# Interface mutations in a nanobody against a YmaF-like protein

Target, the YmaF-like protein of Fonticella tunisiensis (possibly a single domain of it): MICGHTHYYEGITSCEHGHVHGFAGFTSYAPDTPGHVHYIRGVTTYNNGHVHEYCFYTCPAVPLPGGGHTHLIKGKTAYAAGHIHRMKVYSSDEIM

Starting binder, a 113-residue nanobody: DVQLVESGGGLVQPGGSLRLSCAASESLSSIRLLAWYRQGPGEQRELVAVIAKTGITDYADSVKGRFTISRDNAKNMVYLLMSNLRPEDTAVYYCNRRRRDPWGQGTQVTVSS

This is the structural model for those sequences.
């Protein structure tokens, strides 16, 4: 049995060296405790001959109007092909 | 109002397979997330599998490797292919967009020798 909840996220990276990458996934599962975070781990879409891996924690939960919560996902991809990209999106509300 | 109708349940022996169907009253392209849940006797409803509009999926650990969620936008259907079924998979299975939405009737899956 999975304890806790997850969130869906998707987005486009910052433009670096003339290109971007897409990303999408589900966060780790976490209990809905005050100040909780999730981690994300994945690989961007292939573009410009390469991909970037990423692995980092979300910001803490932010309440949504009407109930539930979201998380800001803000971080950097791993270094690949001589550079990194930045990621900045809000997740879906909780999936449990 | 999106209506979701579950079907495909039944009685199977352990190790067997079933494919559940979730028919949507609206285009799947307008539905960001759709999930299968299940509720066994005397248990709380639990998430089984989820699929995003993008095709990205996630699964409960208890079913990972045995169940596959998929979507067919042309038919407005989401499926749950269940393989290597075990008695503990016995439950009423529901599909829903979000846990807060109204639940349908579900479809009963019974795994018994």

The target site combined strand residues, including Y8, E10, A24 and F26, with loop residues, including Y29 and the C-terminal D93, E94, I95 and M96. In the starting complex, the binder's CDR2 loop lay over the aromatic residues, its L33 and L47 met target I95, and CDR3 faced the acidic tail. Residues are numbered sequentially along each chain, without an antibody numbering scheme. All structures, gains and losses described here were computed rather than measured.

## The CDR2 and CDR1 loops and the CDR3 edge

The T57H, D58G, R100H variant looked like a worse binder than the starting design in the prediction. Binder D58 had rested on target F26 and hydrogen-bonded to target Y29, while binder R100 had formed salt bridges with target D93 and E94. Binder T57 had only grazed target F26. The variant could not be placed reliably, so its contacts were unknown and no single mutation could be blamed.

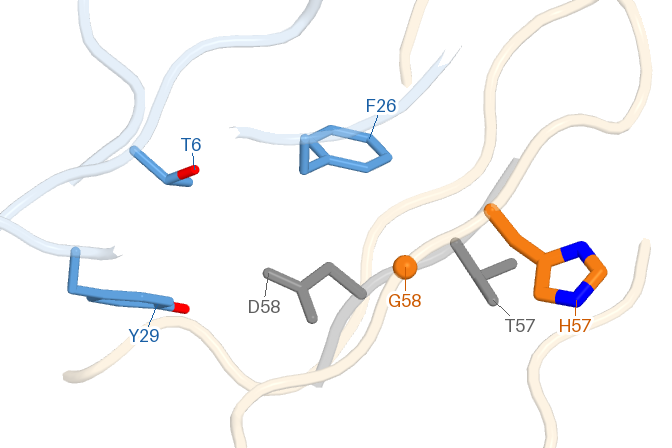
D58G and T57H are shown near target T6, F26 and Y29, with old side chains in gray, new ones in orange and target residues in blue. Each close-up shows one of several predicted models, with close polar atoms joined by dashes; only those that persist from model to model count as bonds in the text.

The complex with the binder bearing K53R was predicted to be far tighter than the starting complex. The CDR2 lysine had made no steady contact, whereas arginine formed a salt bridge with target E10. Both residues are positive, so the gain probably came from arginine's longer reach and its guanidinium group, which can pair with both oxygens of a carboxylate. This variant became the current lead.

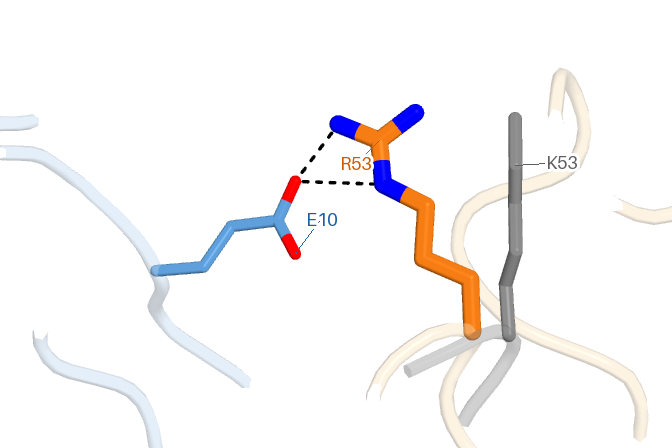
K53R is shown with target E10.

When R32L, L34I and T57V were put into the current lead, predicted affinity rose. In CDR1, R32 had only brushed target residues 8–10 and 90–92, whereas L32 packed against target Y8 and E10. Binder position 34 had no steady contact before or after, and position 57 still only grazed target F26. The new leucine packing was a plausible cause, but no variant isolated it. All three mutations were carried forward.

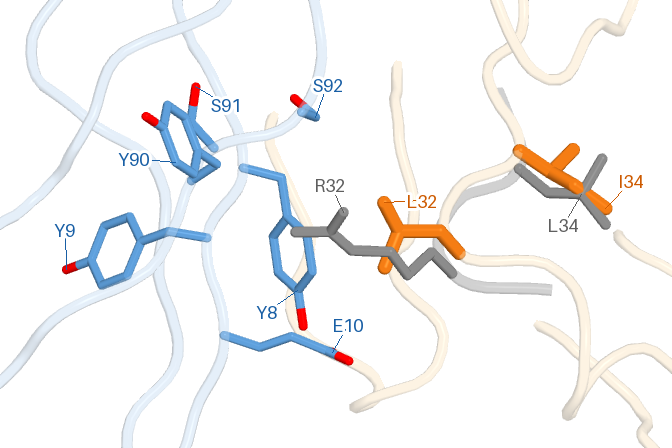
R32L and L34I are shown with target Y8, Y9, E10, Y90, S91 and S92.

L32S, I56R and R100K, applied together, yielded a far looser predicted binder than the current lead. They replaced a leucine on target Y8 and E10, an isoleucine on target A24 and F26, and an arginine that met target G67 and paired with target E94. No dependable binding arrangement emerged. Polar groups may have suited the two packing sites poorly, but their effect could not be separated from that of the lysine.

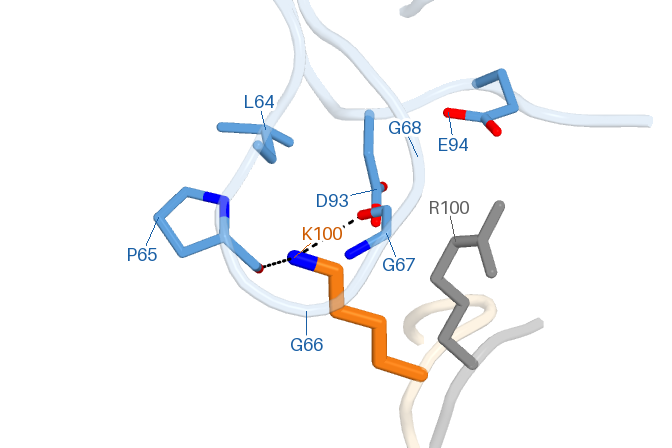
R100K is shown with target residues 64–68, D93 and E94.

Had A52H been adopted, the target was expected to be held far more weakly. The CDR2 alanine had sat against target Y8, and the histidine variant could not be positioned with confidence. An imidazole ring was probably too large for a space that suited a methyl group.

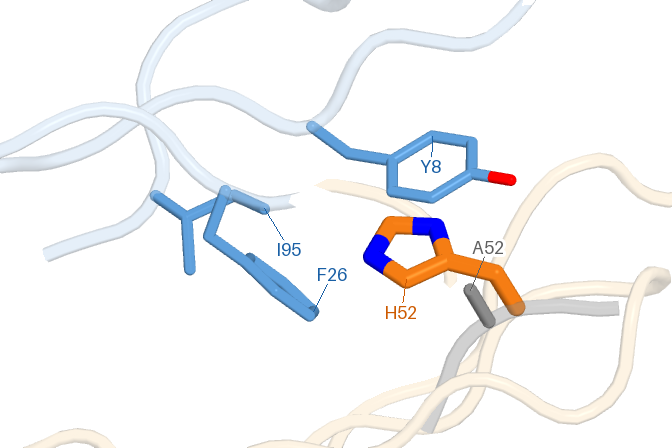
A52H is shown with target Y8, F26 and I95.

## CDR3 and the acidic tail

The R98G variant looked like a far worse binder than the current lead when modelled. Arginine had packed against target D93, which glycine scarcely reached. Binder D58 also lost target F26 and Y29, and binder R99 lost target M96, although new packing appeared on target S92 and E10. These scattered changes suggested that glycine loosened CDR3 and altered how the binder sat.

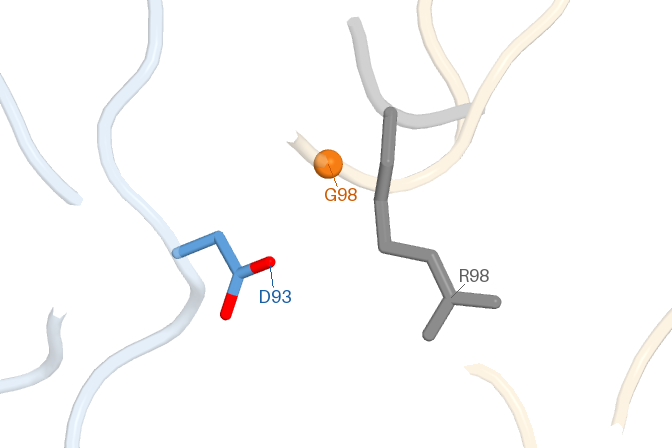
R98G is shown with target D93.

The complex with the binder bearing R99T was computed to be looser than that of the current lead. Threonine kept the contact with target M96 but lost arginine's packing and salt bridge with target E94. Binder R98 switched from packing against target D93 to a salt bridge with it, which apparently did not compensate.

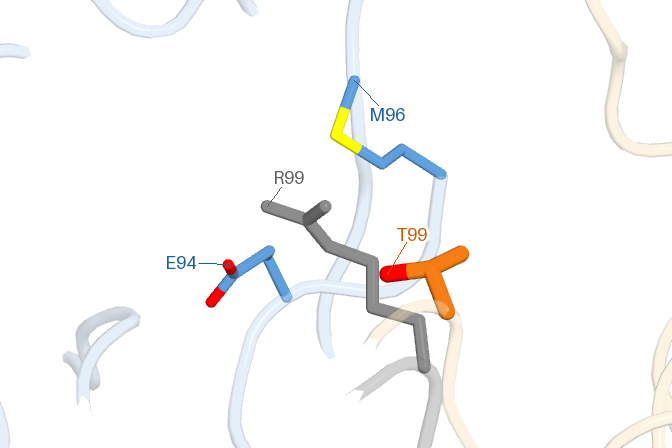
R99T is shown with target E94 and M96.

When R100Q was put into the current lead, predicted affinity fell. Glutamine hydrogen-bonded to target D93, in place of arginine's packing on target G67 and salt bridge with target E94. Binder R98 again exchanged its packing for a salt bridge with target D93, and binder D61 met target I2. A neutral amide seemed a poorer partner for the acidic tail than a long, positive side chain.

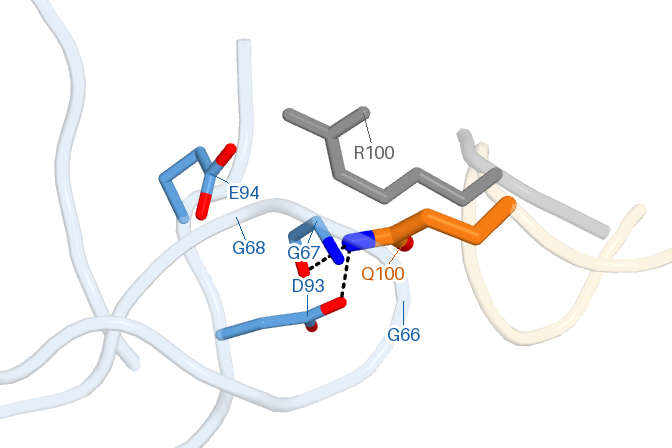
R100Q is shown with target G66, G67, G68, D93 and E94.

## The aromatic patch and its acidic borders

D58L, applied to the current lead, yielded a tighter predicted binder. Leucine kept the packing against target F26 and gave up the hydrogen bond to target Y29, while binder L33 lost its contact with target F26. The contacts alone therefore did not explain the gain. A hydrocarbon side chain may have been less costly to bury beside an aromatic ring than a carboxylate. D58L was carried forward in the current lead.

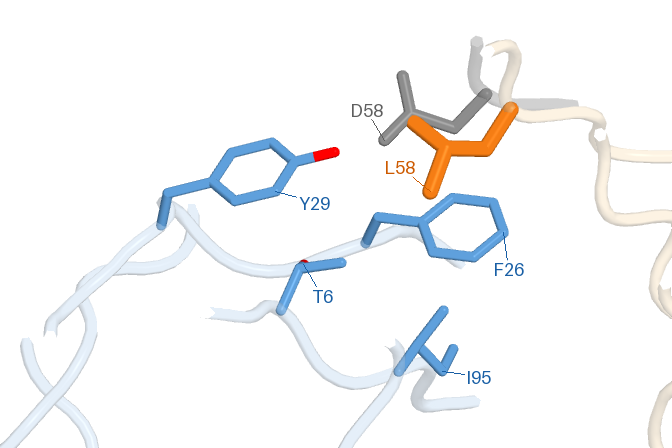
D58L is shown with target T6, F26, Y29 and I95.

Had R98E been adopted, the target was expected to be held more weakly. Arginine had lain against target D93, but glutamate found no steady partner. Binder R99 also lost its packing on target M96, as did binder R100 on target G67 and G68. Repulsion from the acidic tail was a likely contributor, although the large loss with glycine suggested that the position also helped to shape the loop.

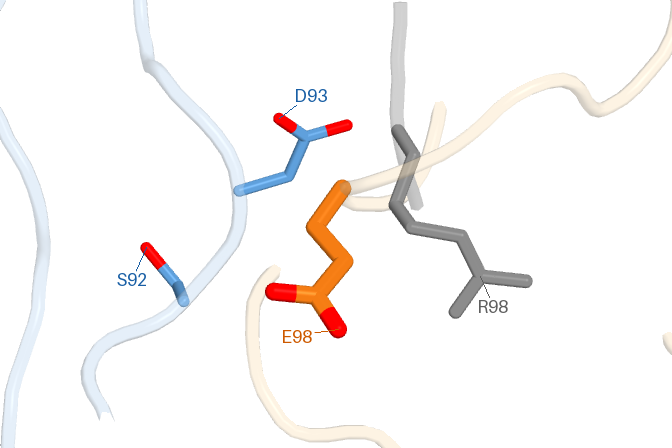
R98E is shown with target S92 and D93.

The R53S variant looked like a worse binder than the current lead in the prediction. Arginine had both packed against target E10 and formed a salt bridge with it, whereas serine made only glancing contact. Binder T54 also lost target A24. Being short and uncharged, serine presumably could replace neither of arginine's roles.

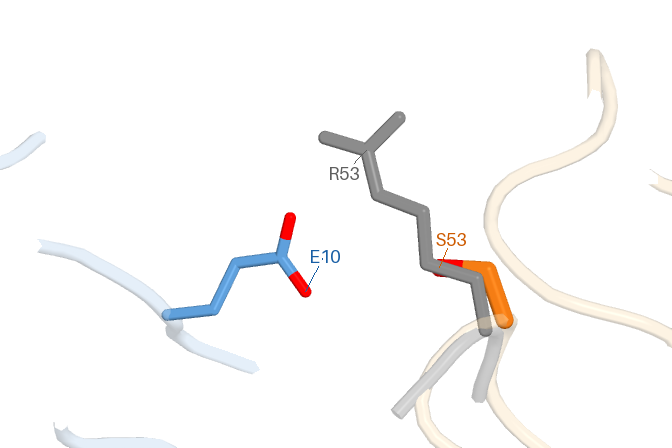
R53S is shown with target E10.

The complex with the binder bearing L33F, L58F and R99Y was predicted to be far looser than that of the current lead. Binder F33 retained target Y8 and I95, and binder F58 kept target F26 while adding Y29. Binder Y99 still packed against target M96 but lacked arginine's hydrogen bond to its backbone, and binder L47 lost contact with that residue. The missing bond or crowding by the rings may have mattered, but the individual effects were unresolved.

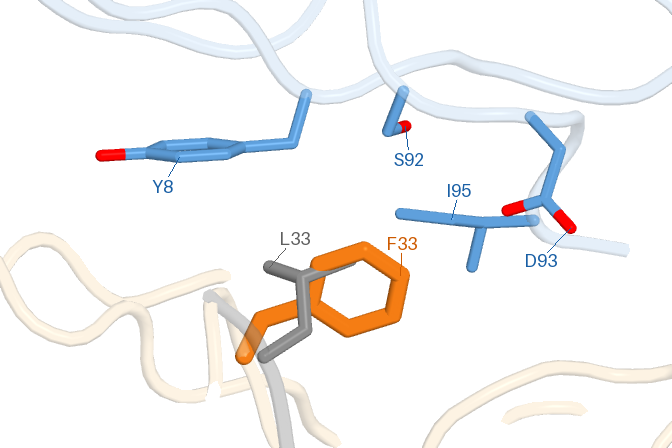
L33F is shown with target Y8, S92, D93 and I95.

## CDR2 on the target strands

When R53V was put into the current lead, predicted affinity fell sharply. Valine hardly reached target E10, and the salt bridge disappeared. Binder L32, T54 and R98 also lost their packing on target E10, A24 and D93, respectively. This wider disturbance might explain why the branched valine fared worse than serine.

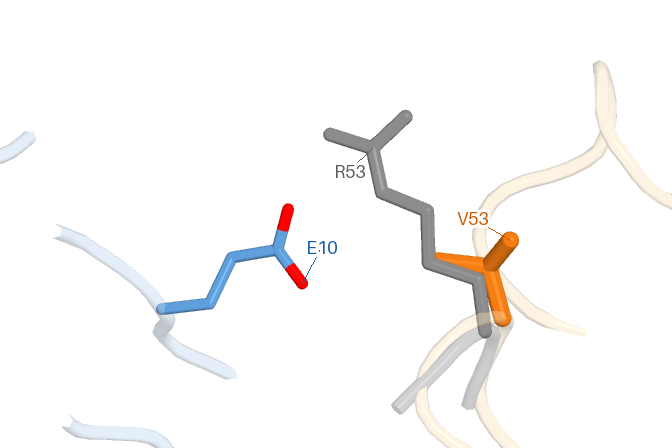
R53V is shown with target E10.

V50W, applied to the current lead, yielded a far looser predicted binder. Valine had contacted only target F26, while tryptophan also reached target Y8 and I95, and binder I56 gained target Y8. However, binder L33 and L47 both lost target I95, and binder T54 lost target A24. The bulky indole appeared to make its contacts by displacing neighbours that already fitted well.

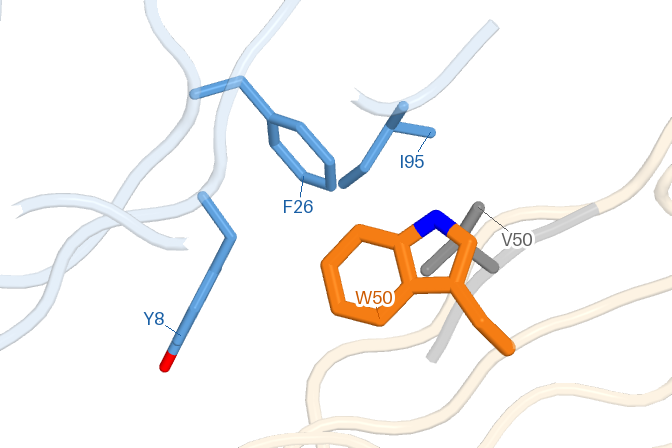
V50W is shown with target Y8, F26 and I95.

Had T54N been adopted, the target was expected to be held more weakly. Asparagine preserved the hydrogen bond to target Y8 but not threonine's packing against target E10 and A24. Binder I56 gained contacts with target Y8 and G25, yet the net loss suggested that threonine's compact, branched shape mattered alongside its hydroxyl.

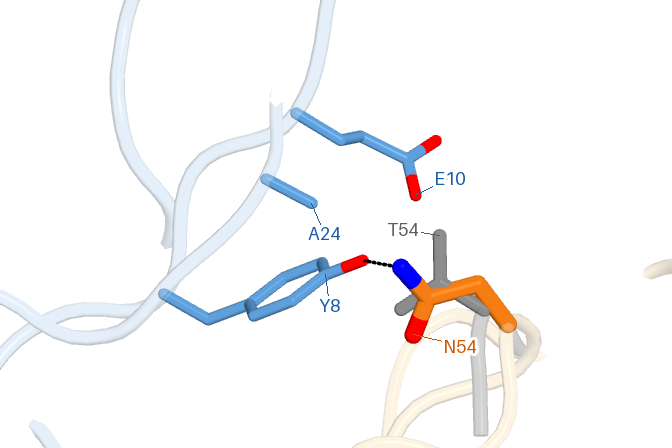
T54N is shown with target Y8, E10 and A24.

The T54P variant looked like a far worse binder than the current lead when modelled. Proline made no steady contact, losing both the packing and the hydrogen bond to target Y8, and binder I56 shifted from target A24 to Y8. The larger penalty than with asparagine was consistent with a useful hydrogen bond, although proline may also have distorted the loop.

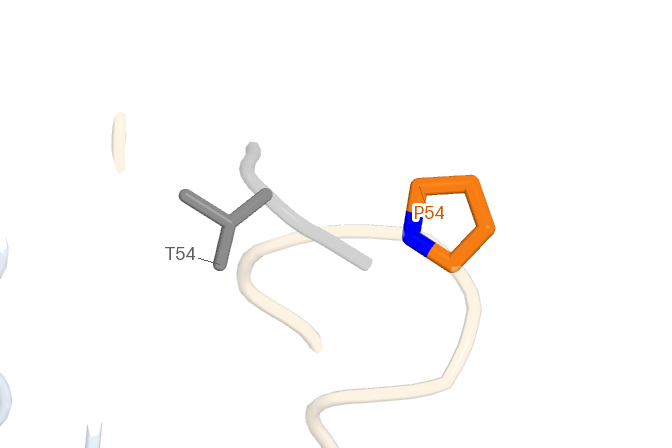
T54P is shown with the old binder laid onto the new pose, and no target residue is close enough to be drawn.

The complex with the binder bearing T54I, R98N and R100S was computed to be far looser than that of the current lead. Binder I54 lacked the hydrogen bond and only skimmed target Y8, E10 and A24. Binder N98 still packed against target D93, but S100 lost the salt bridge with target E94 and the packing on target G67 and G68. New contacts from binder L32 to target S92 and from binder R99 to target E94 apparently fell short. Losses in both loops probably contributed, in unknown proportions.

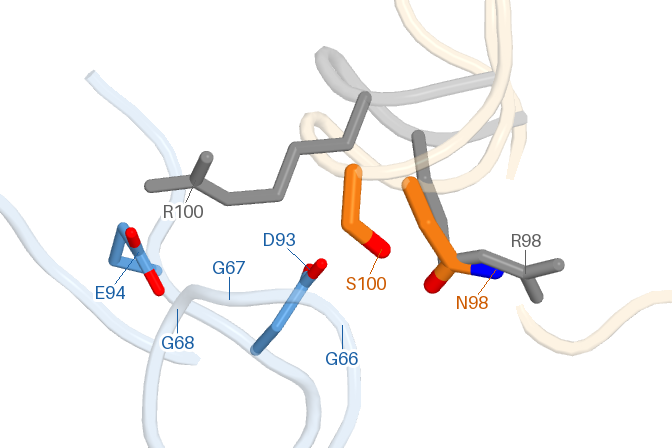
R100S and R98N are shown with target G66, G67, G68, D93 and E94.

## The whole interface

The best design carried R32L, L34I, K53R, T57V and D58L. It was predicted to bind far better than the starting nanobody, and its interface was modelled with confidence.

Best design: DVQLVESGGGLVQPGGSLRLSCAASESLSSILLIAWYRQGPGEQRELVAVIARTGIVLYADSVKGRFTISRDNAKNMVYLLMSNLRPEDTAVYYCNRRRRDPWGQGTQVTVSS

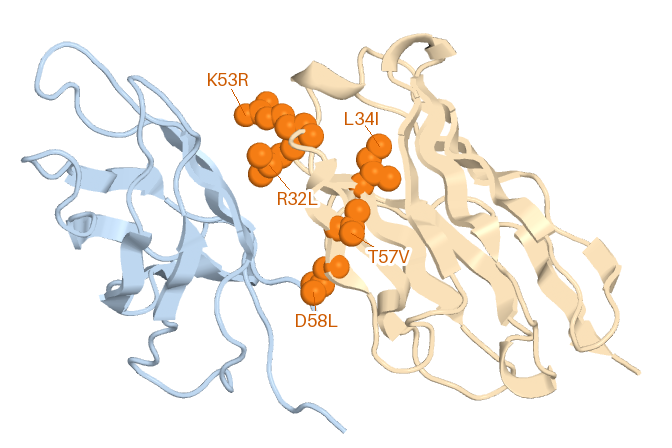
The whole final complex is shown with the target in pale blue, the binder in pale orange and the side chains that differ from the start as orange spheres.

The predictions favored modestly sized aliphatic side chains over target Y8, A24, F26 and I95, supplied by binder L32, L33, L47, V50, A52, I56 and L58. Single mutations supported valine over tryptophan at 50, alanine over histidine at 52 and leucine over aspartate at 58, while the other assignments rested on contacts or combined mutations. At binder position 54 they favored threonine, which joined close packing to a hydrogen bond with target Y8.

Around this patch, the predictions favored arginine at binder position 53, facing target E10, and at positions 98, 99 and 100, facing target D93, M96 and E94. They argued against shorter, neutral or acidic replacements for these arginines, against asparagine or proline at 54, and against bulky rings at 50 or 52, even where a ring added contacts of its own.